# Redesigning a minibinder against a TetR family regulator

The target, a bacterial transcriptional regulator of the TetR family: MQGGVVEAQEKGKARAAPARPAARDLLLQAASEVMSERQTIDVPLSDIAARAEVNVALVSYYFGGKDGLLLALAKRDAATALGELDRLLSLNISPEEKLRRHLAGVIKTFFRYPYLYRLLAALMRDASDETARDIAQFFAQPLARAAQGLMEAGIANGSIRPLDPQLFYIAALGACEQIFANRAILKFVHGIEEIDETLQRRYAEVVLETLMRGYLAPQGD

The starting design, a minibinder of 63 residues: SEKIEKMKKKAEKIIKNAKGLDKDALIKLIIAIFEDNEDDDDDEEEKDAVLMALFNAINKKFD

Predicted complex (target, then binder):
Amino acid sequence: MQGGVVEAQEKGKARAAPARPAARDLLLQAASEVMSERQTIDVPLSDIAARAEVNVALVSYYFGGKDGLLLALAKRDAATALGELDRLLSLNISPEEKLRRHLAGVIKTFFRYPYLYRLLAALMRDASDETARDIAQFFAQPLARAAQGLMEAGIANGSIRPLDPQLFYIAALGACEQIFANRAILKFVHGIEEIDETLQRRYAEVVLETLMRGYLAPQGD
Amino acid sequence: SEKIEKMKKKAEKIIKNAKGLDKDALIKLIIAIFEDNEDDDDDEEEKDAVLMALFNAINKKFD
């Protein structure tokens, strides 16, 4: 009998193992979870590494440190939102409806990632020119280009008022983002402890109705 | 892979023979080895496992 047990063990081991997520991705997901749970980006790297069940030195290897981890996390979250925008743009619906759904998606993205507004603000506040350019090129420019294209298409077909597309989009993003900007104002001025799904939906309704009344062309007579 | 195994053996020798290096210096050396040889074709799961083992060995050395 020639090592049948050894051969069976080798075959079973090789075939049974499921693919494991890369440590880089585990670190990004752990950062997202810890920051969401604690509602802050000010968390120790060791807590993130412990959640990911990896050695904290891998943060240095993959990201060059905490600032690199934060930038990579922002890019990951933005890439998800950009993928949703790409799918929206491919739909057979009007440009003005695509714009409405895109703006709703912006609000949903900040709701989905509760740390994200503060993360982007922190990155931009302390940004070198290199970092600010990277953020702008990675996601701010694709968003702005898409919105400009939708508005130009709606202006050309008469469904959107001839607004300045760039300035409108800057203002619209501000309205979409504002509820996420300052937890102390929500809590101490408005008595709102947390942004839950019901509040997010109500906020989106207010913002989108207001913006649509500003960008939809009047029904002609 | 043969490439990752060569890097692992090089790193293990450095960890074993490190005299007068602190923990951070040793971590930086290991990172440099893997960064200098980084390849898009590398098996990421294998590389992660090797890096984990090396960094854990460094932690244990300095406990």
């Amino acid at each position: 009998m020639q090592g049948g047990v050894v051969e069976a063990q080798e075959k079973g081991k090789a075939r049974a193992a499921p693919a494991r997520p890369a440590a880089r991705d585990l670190l990004l997901q752990a950062a997202s979870e810890v920051m969401s749970e604690r509602q802050t980006i000010d968390v120790p790297l060791s807590d993130i590494a412990a959640r990911a069940e990896v050695n904290v030195a891998l943060v240095s290897y993959y990201f060059g440190g905490k600032d690199g981890l934060l930038l990579a996390l922002a890019k990951r979250d933005a890439a998800t939102a950009l993928g949703e925008l790409d799918r929206l743009l491919s739909l057979n619906i009007s440009p003005e409806e695509k714009l409405r759904r895109h703006l709703a998606g912006v609000i949903k993205t900040f709701f989905r990632y509760p740390y994200l507004y503060r993360l982007l603000a922190a990155l931009m506040r302390d940004a070198s020119d290199e970092t600010a350019r990277d953020i702008a090129q990675f996601f701010a420019q694709p968003l702005a280009r898409a919105a400009q294209g939708l508005m130009e298409a709606g202006i050309a077909n008469g469904s959107i008022r001839p607004l300045d597309p760039q300035l409108f989009y800057i203002a619209a993003l501000g309205a979409c983002e504002q509820i996420f900007a300052n937890r102390a104002i929500l809590k101490f001025v408005h008595g709102i402890e947390e942004i839950d799904e019901t509040l997010q939906r109500r906020y989106a309704e207010v913002v989108l109705e207001t913006l649509m009344r500003g960008y939809l062309a009047p029904q002609g007579d | 892979s043969e490439k990752i195994e060569k890097m692992k053996k090089k790193a293990e020798k450095i960890i074993k023979n490190a005299k007068g290096l602190d923990k951070d210096a040793l971590i930086k050396l290991i990172i440099a080895i893997f960064e200098d040889n980084e390849d898009d074709d590398d098996d990421e799961e294998e590389k992660d496992a090797v890096l984990m083992a090396l960094f854990n060995a460094i932690n244990k050395k300095f406990d």

The site centered on a mostly helical stretch of the target, running from Val54 and Asn55 in a loop through Ala57, Leu58 and Ser60 to Tyr61 and Tyr62, with the segment from Arg20 to Ala23 alongside. The binder faced it with its second and third helices. Every structure and binding outcome described here was computed, and none was measured.

Each mutant was made from the best design up to that point, called the parent. All changes were in the binder.

1. Together, F34M and F55N were predicted to destabilize the complex severely. In the parent, Phe34 on helix 2 rested against the target's Tyr61, while Phe55 on helix 3 covered the target's Asn55, Ala57 and Leu58. The mutant had no reliable bound arrangement. Losing both aromatic rings probably removed important nonpolar packing, though their separate costs remained unknown. The starting design stayed the parent.

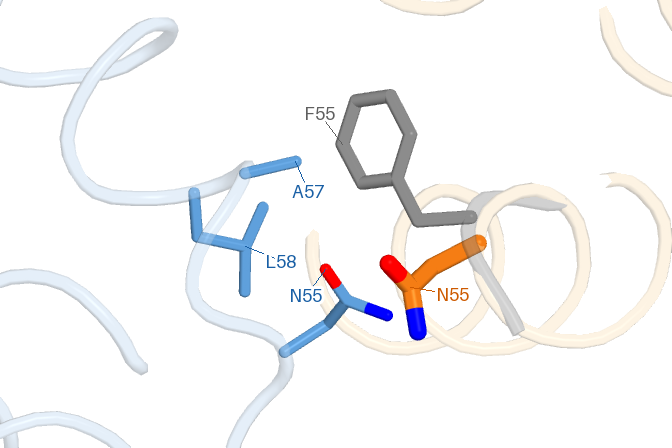
F55N, overlaid on the parent's pose near target Asn55, Ala57 and Leu58, with the old side chain in gray, the new one in orange and target residues in blue. In every panel, a dashed line is a polar contact in that particular model; some don't hold up in repeat predictions, and the text doesn't count them.

2. The M52N and F62Y mutant was expected to bind more strongly. Met52 on helix 3 had packed against the target's Val54, Asn55 and Leu58. The shorter asparagine kept the Leu58 contact and made a hydrogen bond to the backbone of Asn55. Loops often leave backbone groups free to pair with an amide, so this bond was a plausible source of the gain. Binder position 62 had no lasting target contact before or after, although an indirect contribution was possible. Both changes were carried forward.

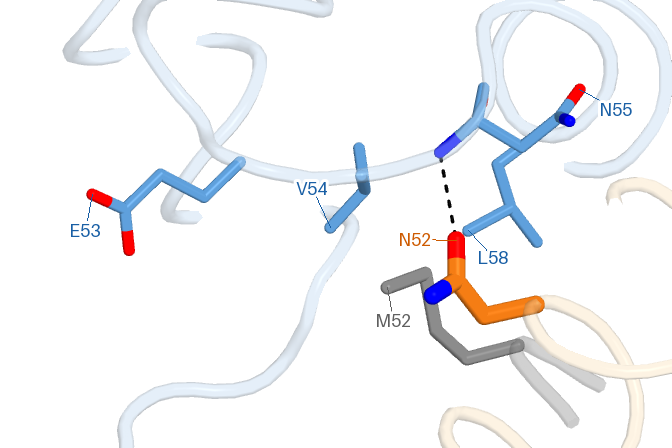
M52N beside target Glu53, Val54, Asn55 and Leu58.

3. The I31K and D48E mutant bound the target far worse in the prediction and was dropped. Ile31 on helix 2 had lain against the target's Ser60 and Tyr61, and Asp48 on helix 3 had hydrogen bonded to the target's Tyr62 and the backbone of its Ala23. The mutant could not be placed with confidence. Lysine may have brought a charge into a packed patch, or glutamate's extra carbon may have carried the acid past its partners.

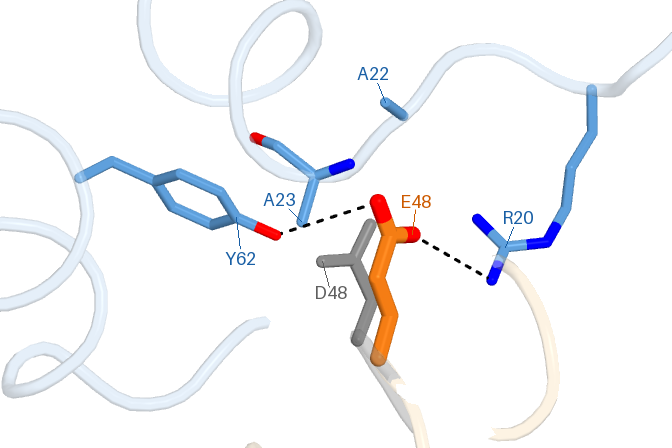
D48E with target Arg20, Ala22, Ala23 and Tyr62.

4. N52I with F55T greatly weakened predicted binding. The parent's Asn52 and Phe55, a helical turn apart, had both engaged the target's Asn55 and Leu58, and no trustworthy complex emerged without them. Isoleucine has no side chain group for hydrogen bonding, and threonine covers much less surface than phenylalanine. Either loss could have accounted for the result, and the parent was kept.

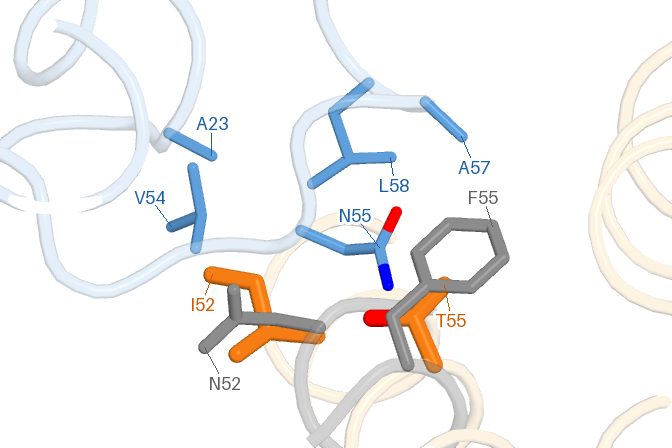
N52I and F55T with target Val54, Asn55, Ala57 and Leu58.

5. With D48I and F55V, the design ranked far below the parent as a predicted binder and was set aside. Its position on the target was uncertain, leaving only the old contacts as a guide. Isoleucine could not reproduce the bonds from Asp48 to the target's Ala23 and Tyr62. Valine, though nonpolar, was probably too small to span the target's Asn55, Ala57 and Leu58 as the ring had.

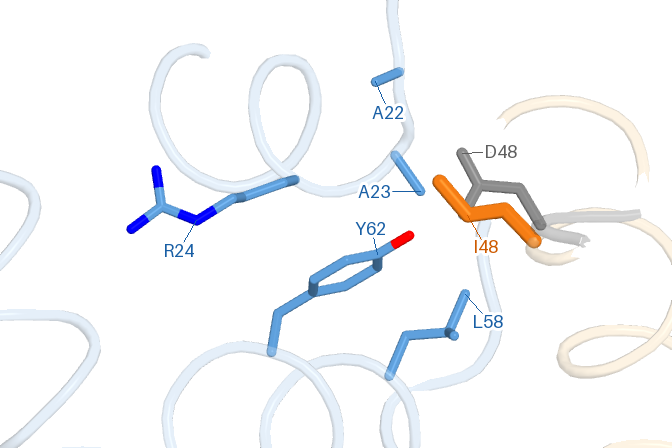
D48I, overlaid on the parent's pose, near target Ala23, Leu58 and Tyr62.

6. F34V and K47V strongly destabilized the modelled complex, and neither was kept. Phe34 and Lys47 had approached the target's Tyr61 from different helices, both packing against it and the lysine adding a hydrogen bond. No dependable binding geometry was found for the mutant. Two short valines probably could not reach far enough to enclose the tyrosine, and their branched shape is also less suited to helices.

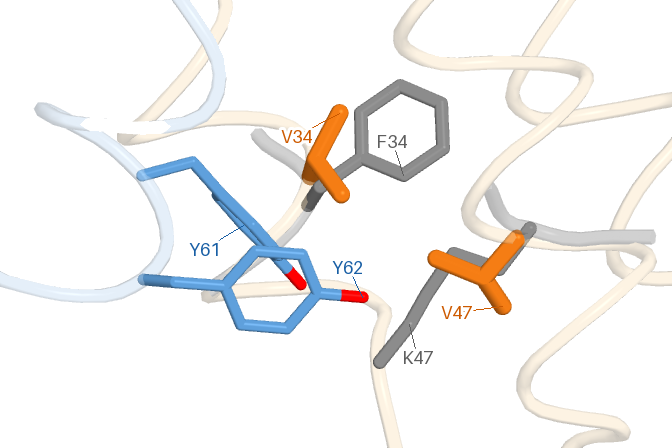
K47V and F34V, overlaid on the parent's pose, beside target Tyr61 and Tyr62.

7. The K47R mutant was predicted to bind more strongly. Lys47 had packed against and hydrogen bonded to the target's Tyr61. Arginine preserved the packing and bonded to the target's Tyr62, while the binder's Asp48 gained packing against that same ring. Because the charge was unchanged, the benefit probably came from arginine's longer reach and its flat head, which offers several hydrogen bond donors. This mutant became the parent.

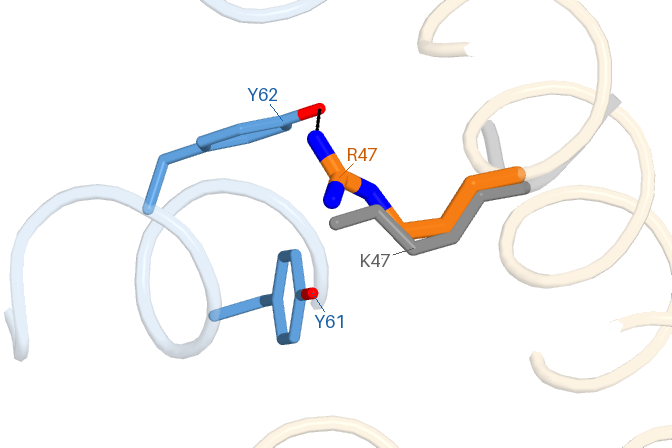
K47R next to target Tyr61 and Tyr62.

8. The E44A and E45L mutant bound the target better, according to the prediction, and both changes were retained. Glu44 on helix 3 had bonded to the target's Tyr62 in the starting design, but in the parent it only grazed the target's Ala22, as did alanine. Glu45 had brushed the target's Ala19 and Arg20, whereas leucine lightly touched Arg20, Pro21 and Ala22. These faint contacts did not explain the gain. Removing two charges from a very acidic stretch may have steadied the start of the helix.

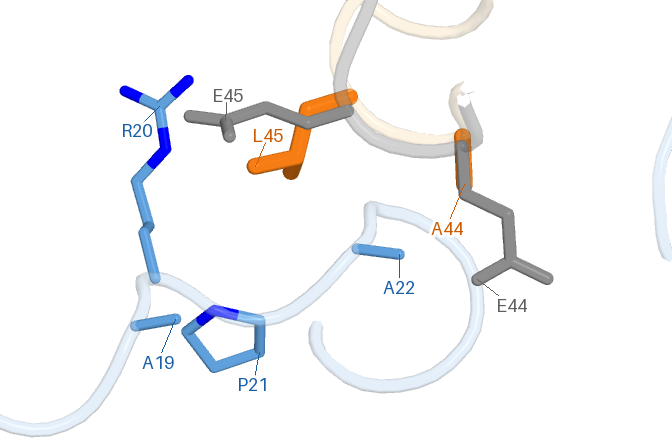
E45L and E44A alongside target Ala19, Arg20, Pro21 and Ala22.

9. E38F with N52Q weakened computed binding, so the parent stood. Binder position 38, in a loop, only skimmed the target's Tyr61 with either side chain. Gln52 maintained the hydrogen bond to the backbone of the target's Asn55, but packed against Val54 and Asn55 instead of Leu58. The longer amide may have fitted less well, although a cost from the loop phenylalanine could not be excluded.

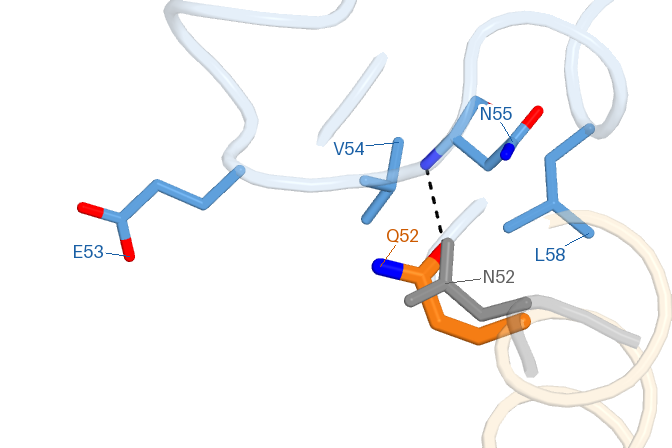
N52Q with target Glu53, Val54, Asn55 and Leu58.

10. With N56I, the design fell far below the parent in predicted binding and was discarded. Asn56 on helix 3 had hydrogen bonded to the target's Asn55, and the mutant yielded no convincing complex. Isoleucine is similar in size but nonpolar and branched near the backbone. Since this change came alone, it pointed to the polar pairing as an important anchor.

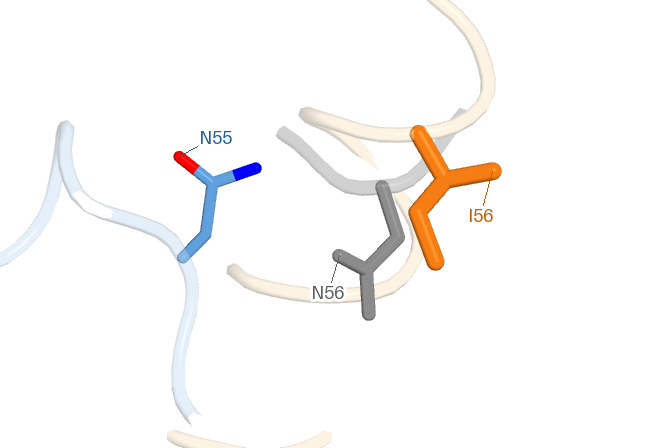
N56I opposite target Asn55.

11. R47E and N56L were computed to destabilize the complex greatly. In the parent, Arg47 packed against the target's Tyr61 and by now bonded to both Tyr61 and Tyr62, while Asn56 paired with the target's Asn55. The mutant's placement was too uncertain to show new contacts. Glutamate put a shorter, negative side chain beside the binder's Asp48, and leucine could not replace the asparagine's bond, so both may have hurt. Neither was adopted.

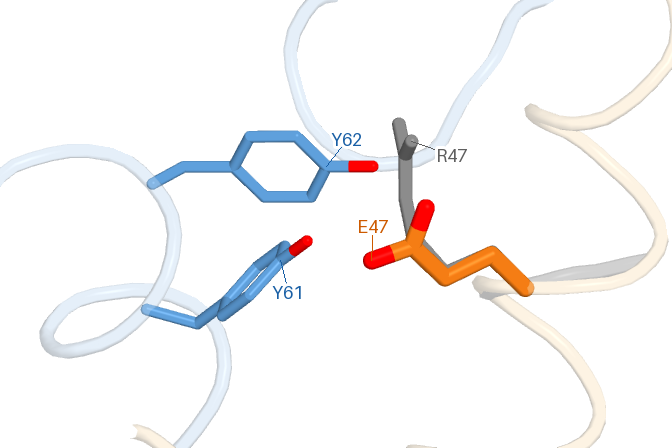
R47E, overlaid on the parent's pose, near target Tyr61 and Tyr62.

12. The K8R and E35K mutant was expected to bind more tightly. Glu35 on helix 2 had simply leaned against the target's Tyr61. Lysine kept that contact and added a hydrogen bond to the tyrosine's backbone, a role suited to a long carbon chain tipped with a donor. Position 8 on helix 1 made no consistent target contact in either form, so E35K was the likelier contributor, though it was not tested alone. Both changes passed into the new parent.

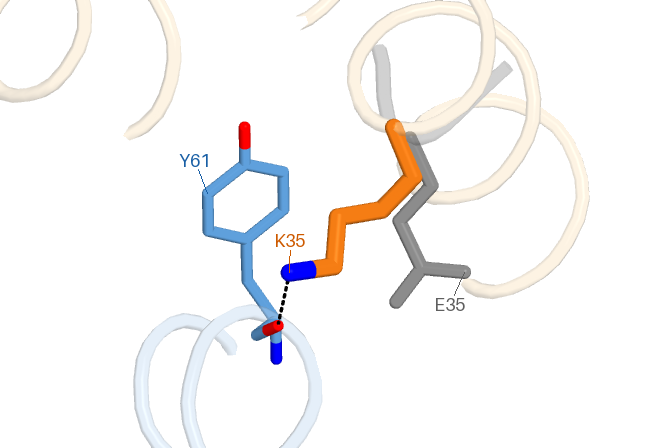
E35K beside target Tyr61.

13. The K3R and N59D mutant was predicted to bind the target about as well as the parent. Position 3 on helix 1 stayed out of the interface. On helix 3, aspartate turned the glancing contact between Asn59 and the target's Asn55 into a hydrogen bond. That brought no net benefit, perhaps because a charged group gives up favorable contacts with water to form such a bond. The parent was unchanged.

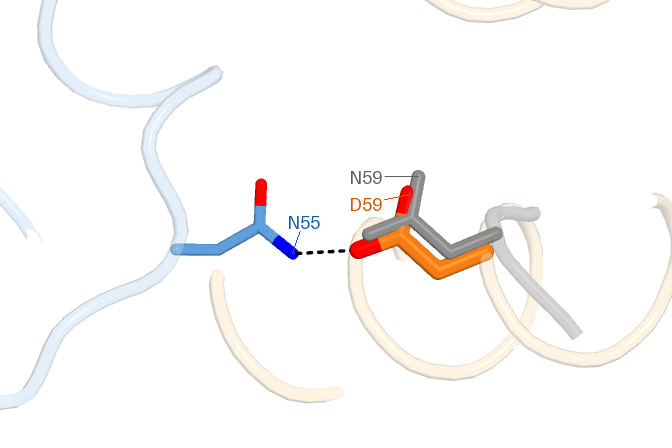
N59D near target Asn55.

14. I31F with L45Q sharply weakened modelled binding and was rejected. Phe31 packed against the target's Ser60 and Tyr61 just as isoleucine had, and Gln45 replaced leucine's light contacts with a hydrogen bond to the backbone of the target's Arg20. Elsewhere, however, the binder's Asn52 lost its packing against the target's Leu58. The bulkier ring may have shifted how the helices sat, but the contacts did not fully explain so large a drop.

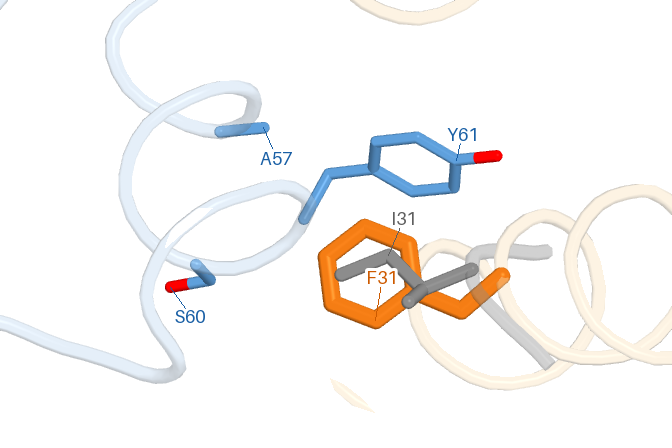
I31F with target Ala57, Ser60 and Tyr61.

15. With I27W and N56M, the design was expected to rank far below the parent as a binder. Ile27 on helix 2 had sat against the target's Ala57, and Asn56 had bonded to the target's Asn55. No well-defined complex was obtained. Tryptophan may have been too large, but mutant 10 suggested that losing Asn56 could have been enough by itself. Neither change was kept.

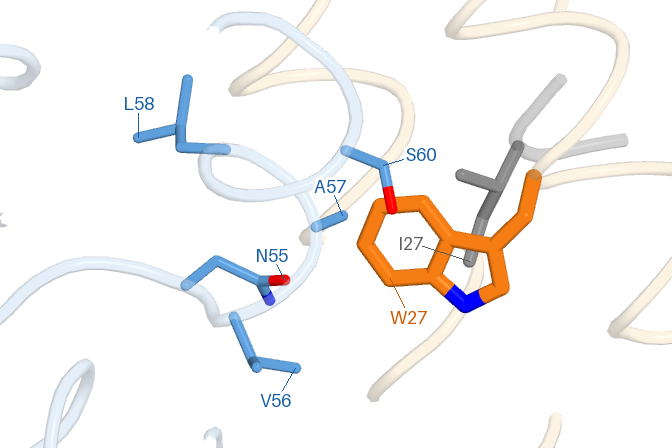
I27W, overlaid on the parent's pose, near target Asn55, Ala57, Leu58 and Ser60.

16. I30V left the predicted stability of the complex about the same. Neither isoleucine nor valine at this helix 2 position was in regular contact with the target, so trimming one carbon probably had little effect on the binding face. The parent was retained.

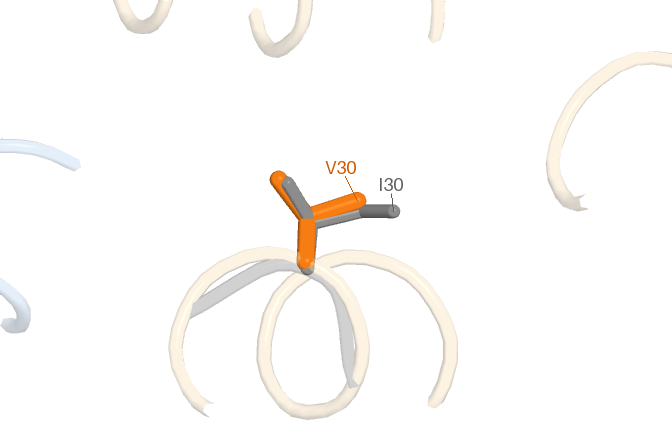
I30V, with the parent overlaid on the mutant's pose.

The best design overall was mutant 12, which carried K8R, E35K, E44A, E45L, K47R, M52N and F62Y. It was predicted to bind far better than the starting design, and its interface was modelled with confidence.

Its sequence: SEKIEKMRKKAEKIIKNAKGLDKDALIKLIIAIFKDNEDDDDDALERDAVLNALFNAINKKYD

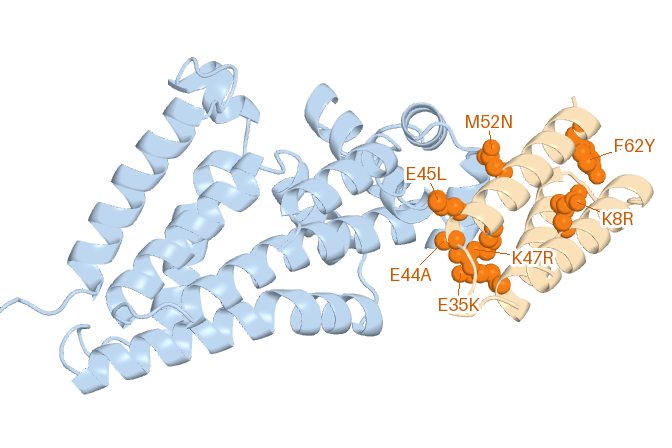
The final complex, with the target in pale blue, the binder in pale orange and side chains that differ from the start as orange spheres.

The predictions favored a binder that surrounded the target's Tyr61 and Tyr62. The binder's Ile31, Phe34 and Leu51 supplied nonpolar packing against Tyr61, Lys35 reached its backbone, and Glu38 also hydrogen bonded to it in the final model. Arginine at binder position 47 engaged both tyrosines, while the short acid Asp48 bridged the target's Tyr62 and the backbone of its Ala23.

Around the target's Asn55, Ala57 and Leu58, they favored nonpolar cover from the binder's Ile27, Leu51 and aromatic Phe55, together with short amides at positions 52 and 56. The evidence was clearest for Arg47 and Asn56, where single changes isolated the effect. The predictions argued against a nonpolar residue at 56 and, less directly, against shrinking the rings at 34 and 55, adding bulk or charge at 31, or replacing Asp48 and Asn52 with longer or nonpolar side chains. An extra hydrogen bond at the edge of the site was not enough to improve predicted binding.